Client: How can a nanobody grip a surface that mixes small, nonpolar patches with charged side chains? The site is on a bacterial phosphoribosylglycinamide formyltransferase 1.

Target: MRVVVLFSGGASALKYLLGHDANLHVKYQFVGAFTDAKQVSGIELARQAGISVEVLDYREFVRERRAKFSDPLVRREYFAKAAERIAKWQPDILMHSGFMLIITEPVLSAYKNRILNVHPADLTITDESGRRKYTGMDAVSKAIQAGEKYTRSTIHLVAEEVDGGPIVVLSEPLAVETGVDPKAHQEKMKWVCDGPAYQKALELMADGRVWLDTKTGQVEIR

Starting nanobody: QVQLVESGGGLVQAGGSLRLSCAASGFTFDIIQMGWYRQAPGKEREFVAAIIWEIDFPYYADSVKGRFTISRDNAKNTVYLQMNSLKPEDTAVYYCAVEGRSKGLVPSSYYYWGQGTQVTVSS

In silico complex, binder last:
Amino acid sequence: MRVVVLFSGGASALKYLLGHDANLHVKYQFVGAFTDAKQVSGIELARQAGISVEVLDYREFVRERRAKFSDPLVRREYFAKAAERIAKWQPDILMHSGFMLIITEPVLSAYKNRILNVHPADLTITDESGRRKYTGMDAVSKAIQAGEKYTRSTIHLVAEEVDGGPIVVLSEPLAVETGVDPKAHQEKMKWVCDGPAYQKALELMADGRVWLDTKTGQVEIR
Amino acid sequence: QVQLVESGGGLVQAGGSLRLSCAASGFTFDIIQMGWYRQAPGKEREFVAAIIWEIDFPYYADSVKGRFTISRDNAKNTVYLQMNSLKPEDTAVYYCAVEGRSKGLVPSSYYYWGQGTQVTVSS
């Protein structure tokens, strides 16, 4: 199984898998790494692991076009170039390891139902309307402030709606200590929740056990 | 069995044009994307152009952008590459490729390759 990792920073999930996943080089391999940021520690991490790296700095890309960061036409052009850079590796899976840009076309459709993200919340917890309660930024702080005794990380497929795609894996829980700093708790979740959840998700996918039910739009583990 | 039938290659002078076609048949998968790669002697295979099938979205390598146009006929499962303003550095074997997806399984992607068609651009 051919995996391309995407990151905007230190790529903590990549670091975990390189150090802990016995399935690496047996069931799957990292065939490339793509980043939207130059001069981030994830680049050297990937290179030291022998992973080919493509750098396409998004801030420079936008500046060269004298556009706003969120300009939808510039973002579409950026992801067309990203699709070209990624296509040479012929990946089965795109894996987000702290990738902070919202994916657009053509990447969304080219890798439909095979883009993974880890979110530092239990996406199975819903509000009164049945919507996912802990989406978006600051999800760890929100869960702690809401009185959750445990937090989990969720591996999900990326869709157009942020944090809205099908759930693949829910991590083991991490207990919330009384008075804990949310930032320190989230840092611990990277190693206790995110990494192990990705390891499980990649194993299930490599074993052909992940199936998307087109009627419900939900993942089934078979 | 999956078949990719390529046509339209040949010898052309610099500044000239060629049109490649590739028809895909014998498959049960959904097409994710279909396009062209090329390989010059002693070089690695490189991406040229592709269409994301579901949204009819073409994208190109920088080296061919503005000179090459990829298009499709959805009813015939066929992709075309119109190559204009050809240069000697475009000389290569051009491979049609299709990436398919089986229903249900995640991930499920398969790459299928044509036999290639020679494009030679003389100076």
């Amino acid at each position: 199984m051919r995996v391309v990792v995407l990151f905007s920073g230190g790529a903590s999930a990549l670091k975990y898998l390189l150090g802990h996943d016995a399935n690496l080089h047996v069931k799957y391999q990292f065939v490339g790494a793509f980043t939207d940021a130059k001069q981030v520690s994830g680049i050297e991490l990937a290179r030291q692991a022998g992973i080919s790296v493509e750098v396409l700095d998004y801030r420079e890309f936008v500046r060269e076009r004298r556009a706003k960061f969120s300009d939808p036409l510039v973002r579409r052009e950026y992801f067309a170039k990203a699709a070209e850079r990624i296509a040479k590796w012929q990946p089965d899976i795109l894996m987000h390891s702290g990738f902070m840009l919202i994916i657009t076309e053509p990447v969304l459709s080219a890798y439909k139902n095979r883009i993974l993200n880890v979110h530092p919340a239990d996406l199975t917890i819903t509000d009164e309307s049945g919507r996912r309660k802990y989406t978006g930024m600051d999800a760890v702080s929100k869960a702690i402030q809401a009185g959750e005794k445990y937090t989990r990380s969720t591996i999900h497929l990326v869709a157009e709606e942020v944090d809205g795609g099908p759930i693949v894996v829910l991590s083991e829980p991490l207990a919330v200590e009384t008075g804990v700093d949310p930032k320190a708790h989230q840092e611990k979740m990277k190693w206790v929740c995110d990494g192990p959840a990705y390891q499980k998700a990649l194993e299930l996918m490599a074993d052909g056990r992940v199936w998307l039910d087109t009627k419900t739009g939900q993942v089934e583990i078979r | 069995q999956v078949q990719l039938v390529e046509s339209g290659g040949g010898l052309v002078q610099a500044g000239g044009s060629l049109r490649l076609s590739c028809a895909a048949s014998g498959f049960t998968f959904d097409i994710i994307q279909m396009g062209w790669y090329r390989q010059a002697p002693g070089k690695e295979r490189e991406f040229v152009a592709a269409i994301i099938w579901e949204i009819d979205f073409p994208y190109y390598a920088d080296s061919v952008k503005g000179r090459f146009t990829i298009s499709r006929d959805n009813a015939k499962n066929t992709v075309y590459l119109q190559m204009n303003s050809l240069k000697p550095e475009d000389t290569a074997v051009y491979y049609c490729a299709v990436e398919g997806r089986s229903k249900g399984l995640v991930p499920s992607s398969y790459y299928y390759w044509g036999q290639g068609t020679q494009v030679t651009v003389s100076s």

Consultant: It must cover the nonpolar patches without stranding charges. Every structure here is modeled and every binding verdict is a prediction drawn from it, not a measurement. Numbering is sequential along each chain, not an antibody scheme.

Client: Edits always name binder residues. Ile52 touches target Pro106, Ser109 and Ala110; Val106 touches target Leu157, Val210 and Leu212; binder Ser109 hydrogen-bonds to target Asp92 and Arg114. What do Ile52Met, Val106Phe and Ser109Trp bring?

Consultant: Decline, predicted to be large. No reliable pose emerges. Added bulk may be responsible, but no single edit can be blamed.

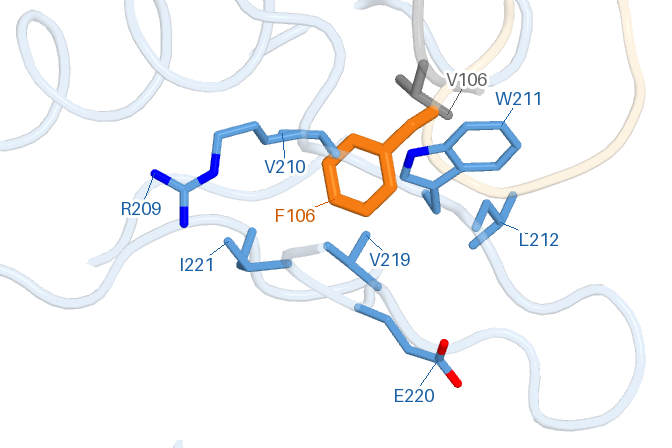
Val106Phe overlaid on the earlier pose near target Val210, Trp211 and Leu212, with the old side chain gray, the new orange and the target blue. These views use one predicted model apiece and draw its polar contacts as dashes; the text follows the consensus of the predictions, so the two can differ.

Client: Ile55 meets target Glu105 and Ser109, Val106 also pairs backbones with target Val210, and Pro107 contacts target Met1, Asp92, Ile93 and Met205. Is Ile55Val, Val106Ile, Pro107Gly worse than the start?

Consultant: No, it is predicted better and becomes the running best. The pose shifts: Val55 meets target Ser109 and Ala110, Ile106 adds target Met205, and Gly107 makes little contact. A more flexible CDR3 may seat better.

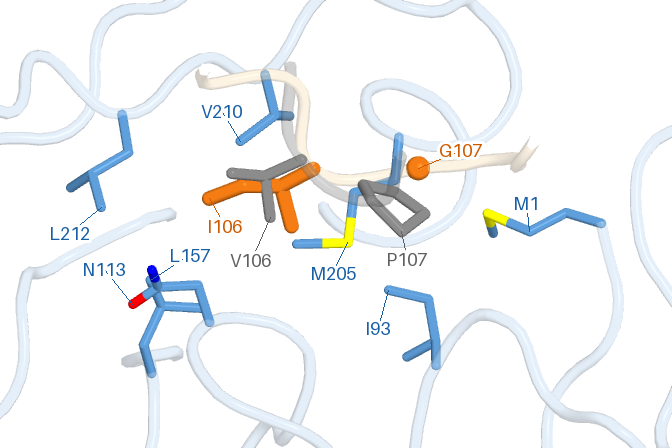
Val106Ile and Pro107Gly near target Ile93, Leu157, Met205 and Val210.

Client: Glu54, Tyr59 and Ser102 rest against target Ser109, Ala87 and Trp211, respectively. Which way do Glu54Ala, Tyr59Lys and Ser102Thr move affinity?

Consultant: Likely far downward. Thr102 keeps its contact, but Ala54 and Lys59 only graze the target. Thinner coverage of the helices may explain it.

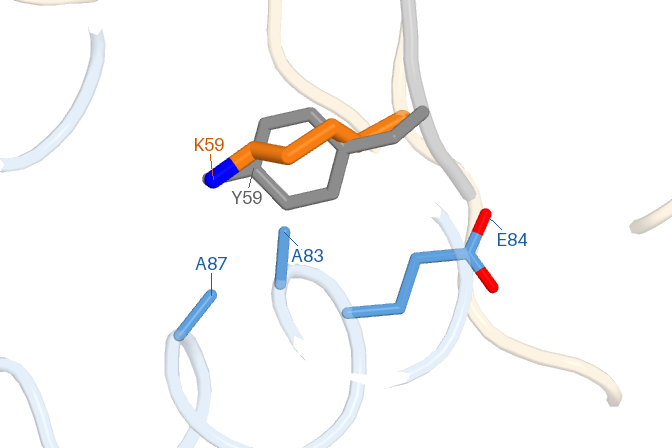
Tyr59Lys near target Ala83, Glu84 and Ala87, with the old binder overlaid on the new pose.

Client: Would Tyr59Asn alone, replacing the ring against target Ala87, leave binding unaffected?

Consultant: No, predicted binding drops. Asn59 hardly reaches Ala87, and binder Phe57 loses target Ala80. A short amide probably cannot cover the helix as tyrosine does.

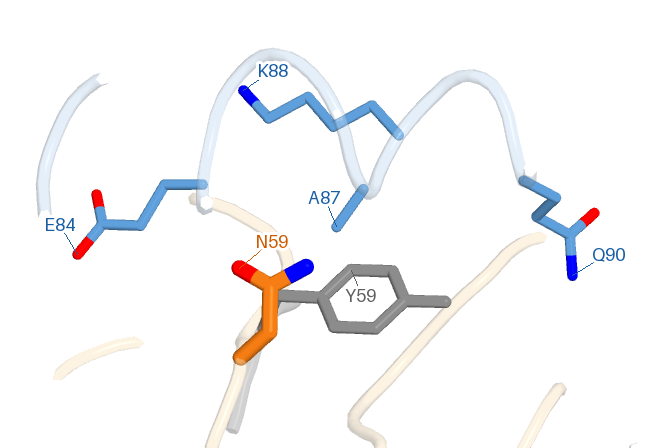
Tyr59Asn near target Glu84, Ala87, Lys88 and Gln90.

Client: Gln33 brushes target Gln90, Gly104 pairs backbones with target Leu212, and Ile106 nestles among target Leu157, Met205, Val210 and Leu212. Do Gln33Ser, Gly104Val and Ile106Tyr weaken binding?

Consultant: Yes, the prediction is far weaker, with no trustworthy pose. Crowding along the paired backbones is plausible but unproven.

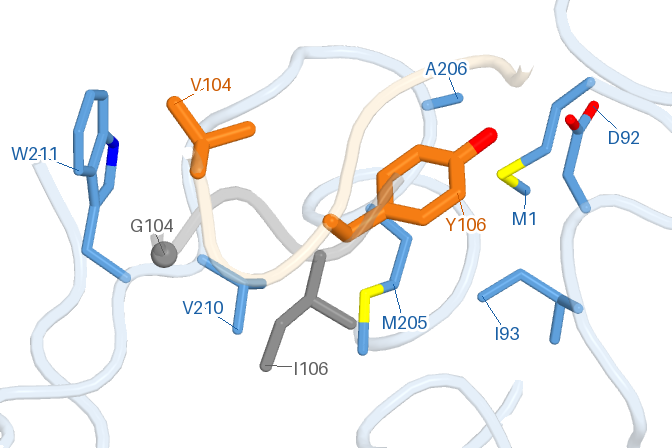
Ile106Tyr and Gly104Val near target Ile93, Met205, Val210 and Trp211.

Client: Gly107 only skims target Met1, Asp92, Ile93 and Met205. What does reverting it with Gly107Pro bring?

Consultant: Decline, in the model. Proline regains all four contacts, but the pose shifts, breaking binder Tyr37's hydrogen bond to target Gln90. Glycine's freedom apparently matters more than proline's contacts.

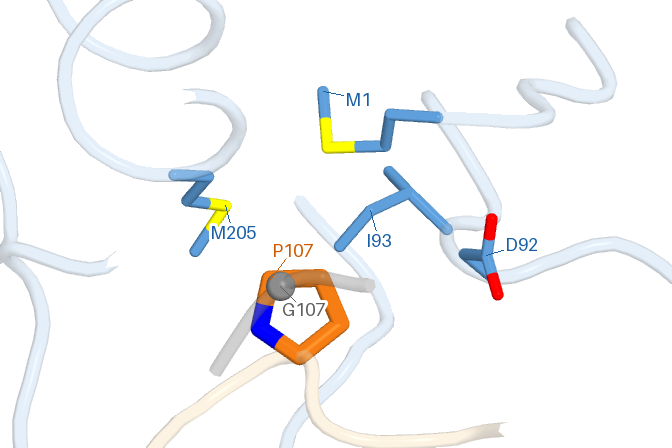
Gly107Pro near target Met1, Asp92, Ile93 and Met205.

Client: Leu105 lies against target Gly208 and Trp211. Is Leu105Lys worse than the running best?

Consultant: No, it is predicted about equivalent and is not kept. Lysine retains both contacts, its hydrocarbon stem probably standing in for leucine.

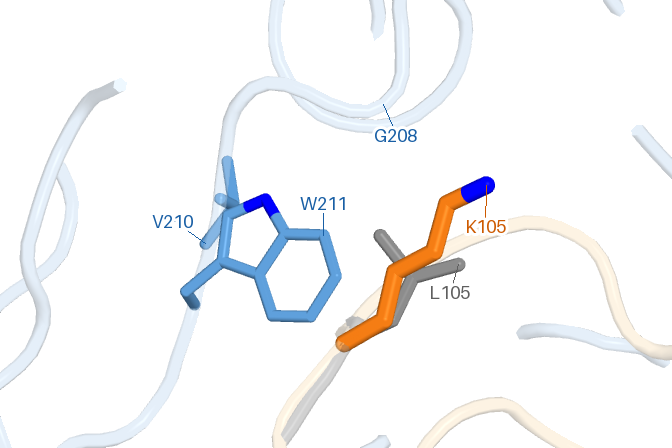
Leu105Lys near target Gly208, Val210 and Trp211.

Client: Ser108 lightly touches target Met1, Asp92 and Met205. Which way does Ser108Gly shift affinity?

Consultant: Likely downward. Only a faint Asp92 contact remains. Such small losses explain little; a second consecutive glycine may loosen the loop too much.

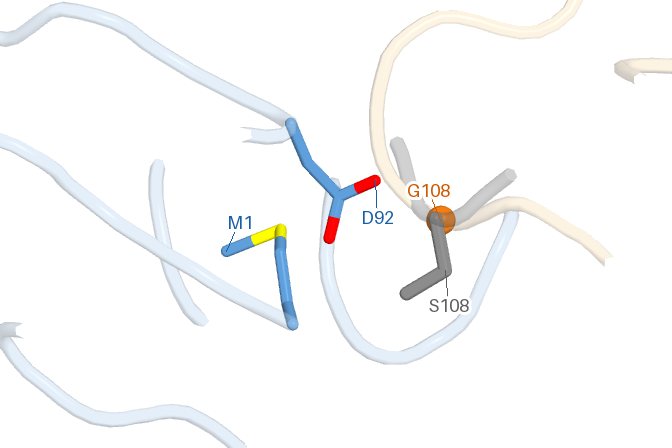
Ser108Gly near target Met1 and Asp92.

Client: Val55 covers target Ser109 and Ala110, Ser102 meets target Trp211, and Gly104 bonds to target Leu212. Would Val55Ser, Ser102Ile and Gly104Ile leave binding unaffected?

Consultant: No, predicted binding falls sharply. Ile104 keeps the backbone bond and reaches Trp211, but Ile102 disengages, Ser55 nearly does, and the pose shifts. Lost packing may outweigh the gain.

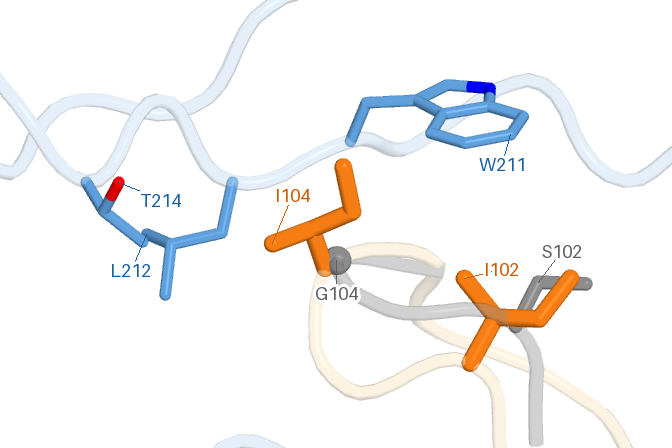
Gly104Ile and Ser102Ile near target Trp211, Leu212 and Thr214.

Client: Glu99, initially salt-bridged to target Arg114, now sits near target Asp92. Does Glu99Arg weaken binding?

Consultant: No, it is predicted stronger and becomes the running best. Arg99 forms a salt bridge with Asp92, leans on target Gln90 and hydrogen-bonds to the backbones of target Gln90 and Pro91. Turning repulsion into attraction apparently outweighs having Arg114 nearby.

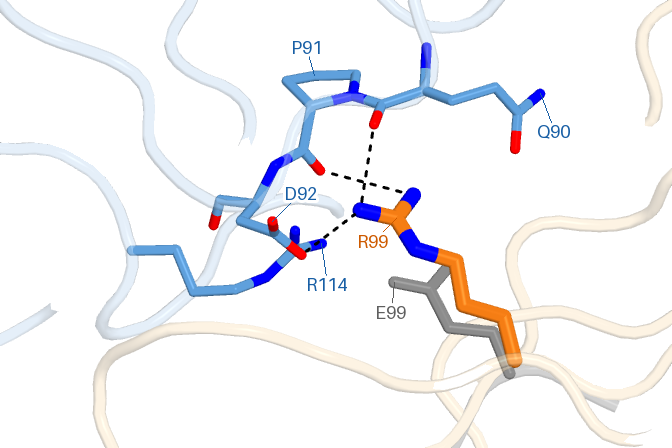
Glu99Arg near target Gln90, Pro91, Asp92 and Arg114.

Client: Val55 still covers target Ser109 and Ala110, while Ser102 and Leu105 both meet target Trp211. What follows Val55Thr, Ser102Lys and Leu105Gly?

Consultant: Decline, a steep one as modeled. Lys102 holds Trp211, but Gly105 nearly loses it and Thr55 loses Ala110. Reduced nonpolar contact is a plausible cause.

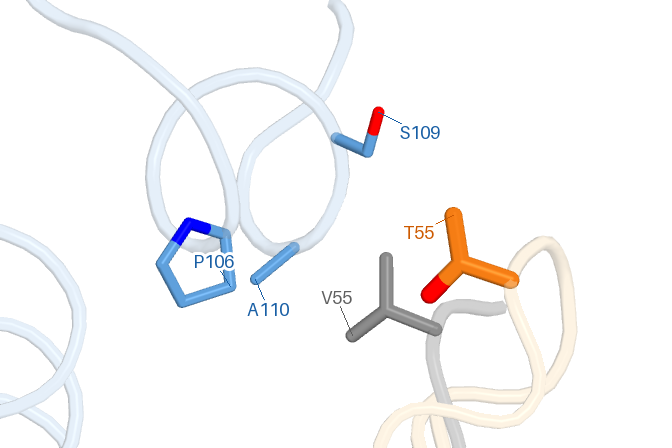
Val55Thr near target Pro106, Ser109 and Ala110.

Client: Phe57 spans target Ala80, Ala83, Glu84 and Pro106; Tyr59 now contacts target Ala87, Lys88 and Gln90; Arg99 bridges to target Asp92. Is Phe57Leu, Tyr59Asn, Arg99Lys worse than the running best?

Consultant: Yes, it is predicted worse. Lys99 preserves the salt bridge and backbone bonds, but Leu57 keeps only Ala83 and Asn59 only Ala87. Losing the rings probably contributes, since Tyr59Asn also hurts alone.

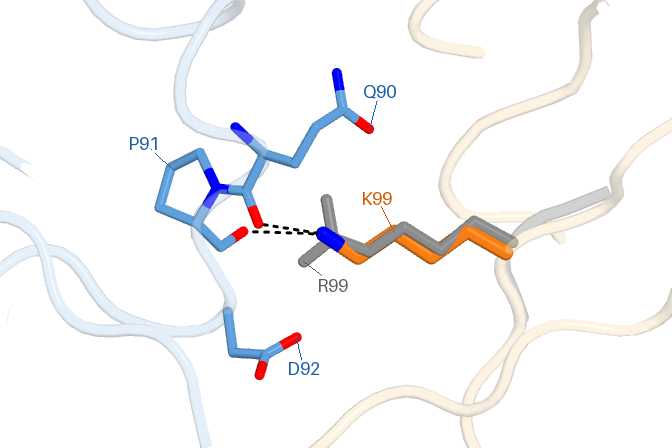
Arg99Lys near target Gln90, Pro91 and Asp92.

Client: Ile52 touches target Ala110, Tyr59 hydrogen-bonds to target Gln90, and Ile106 pairs with target Val210. Where do Ile52Val, Tyr59Trp and Ile106Trp send affinity?

Consultant: Likely far downward. Val52 adds target Ser109, but the pose shifts: Trp59 loses the Gln90 bond, and Trp106 leaves Val210 for target Ile93, Asn113 and Arg114. The larger rings may not fit the earlier arrangement.

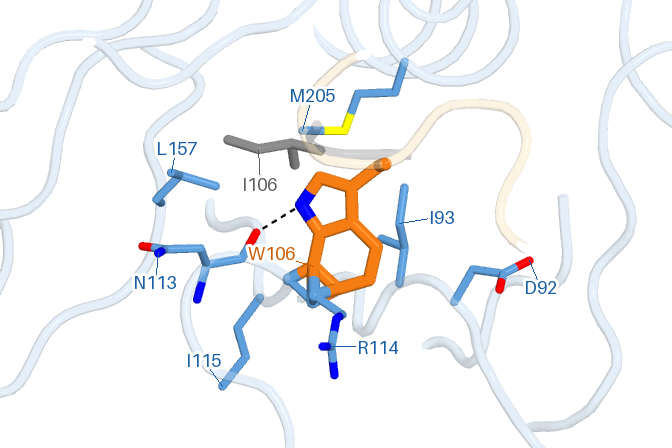
Ile106Trp near target Ile93, Asn113, Arg114 and Met205.

Client: Gln33 hydrogen-bonds to target Gln90, Arg101 presses against the like-charged target Arg114, and Leu105 touches target Gly208 and Trp211. Would Gln33Asp, Arg101Ile and Leu105Arg leave binding unaffected?

Consultant: No, predicted binding rises, and all three are kept. Asp33 loses its bond, but binder Tyr37 regains one to Gln90. Arg105 keeps leucine's contacts, and Ile101 has no stable partner. Relief of repulsion may help, though no variant isolates it.

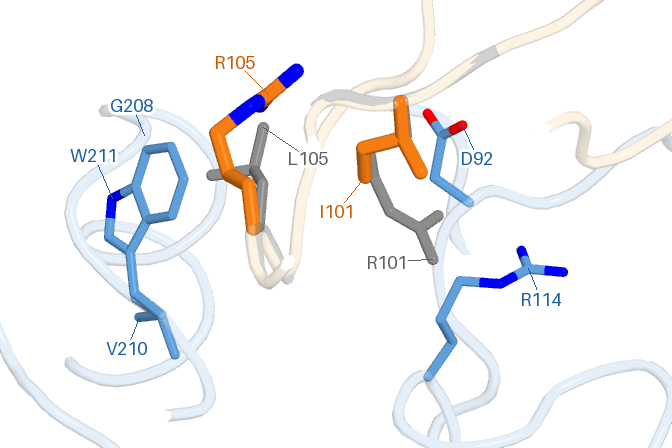
Leu105Arg and Arg101Ile near target Arg114, Gly208 and Trp211.

Client: Which design is best overall?

Consultant: That last one, predicted to bind far better than the start, with a confidently modeled interface. It carries Gln33Asp, Ile55Val, Glu99Arg, Arg101Ile, Leu105Arg, Val106Ile and Pro107Gly.

Final nanobody: QVQLVESGGGLVQAGGSLRLSCAASGFTFDIIDMGWYRQAPGKEREFVAAIIWEVDFPYYADSVKGRFTISRDNAKNTVYLQMNSLKPEDTAVYYCAVRGISKGRIGSSYYYWGQGTQVTVSS

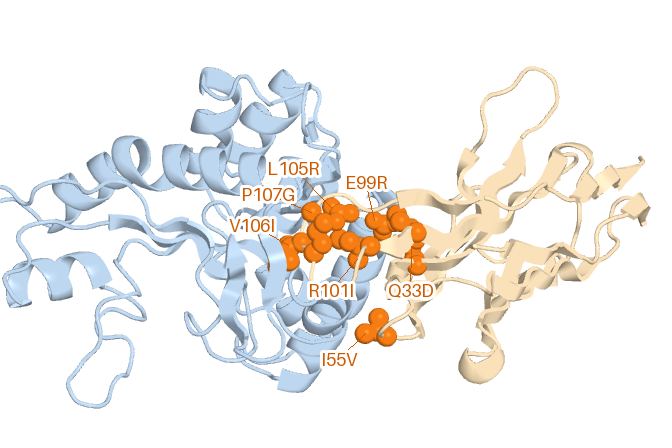
The final complex, with the target pale blue, the binder pale orange and side chains differing from the start as orange spheres.

Client: What does this target want from a binder?

Consultant: The predictions favor arginine at binder 99 facing target Asp92, and hydrogen-bond partners such as binder Tyr37 and Tyr59 around target Gln90. Over the helices, they favor binder Phe57 and Tyr59, with nonpolar valine at 55. In CDR3, they favor Gly104 and Ile106 pairing backbones with target Leu212 and Val210, a long hydrocarbon stem at 105 against target Trp211, glycine at 107 and serine at 108.

They disfavor glutamate at binder 99, asparagine at 59, proline at 107 and glycine at 108. Aromatics at 106, branched side chains at 104 and polar ones at 55 also look risky, though each appears only alongside other edits.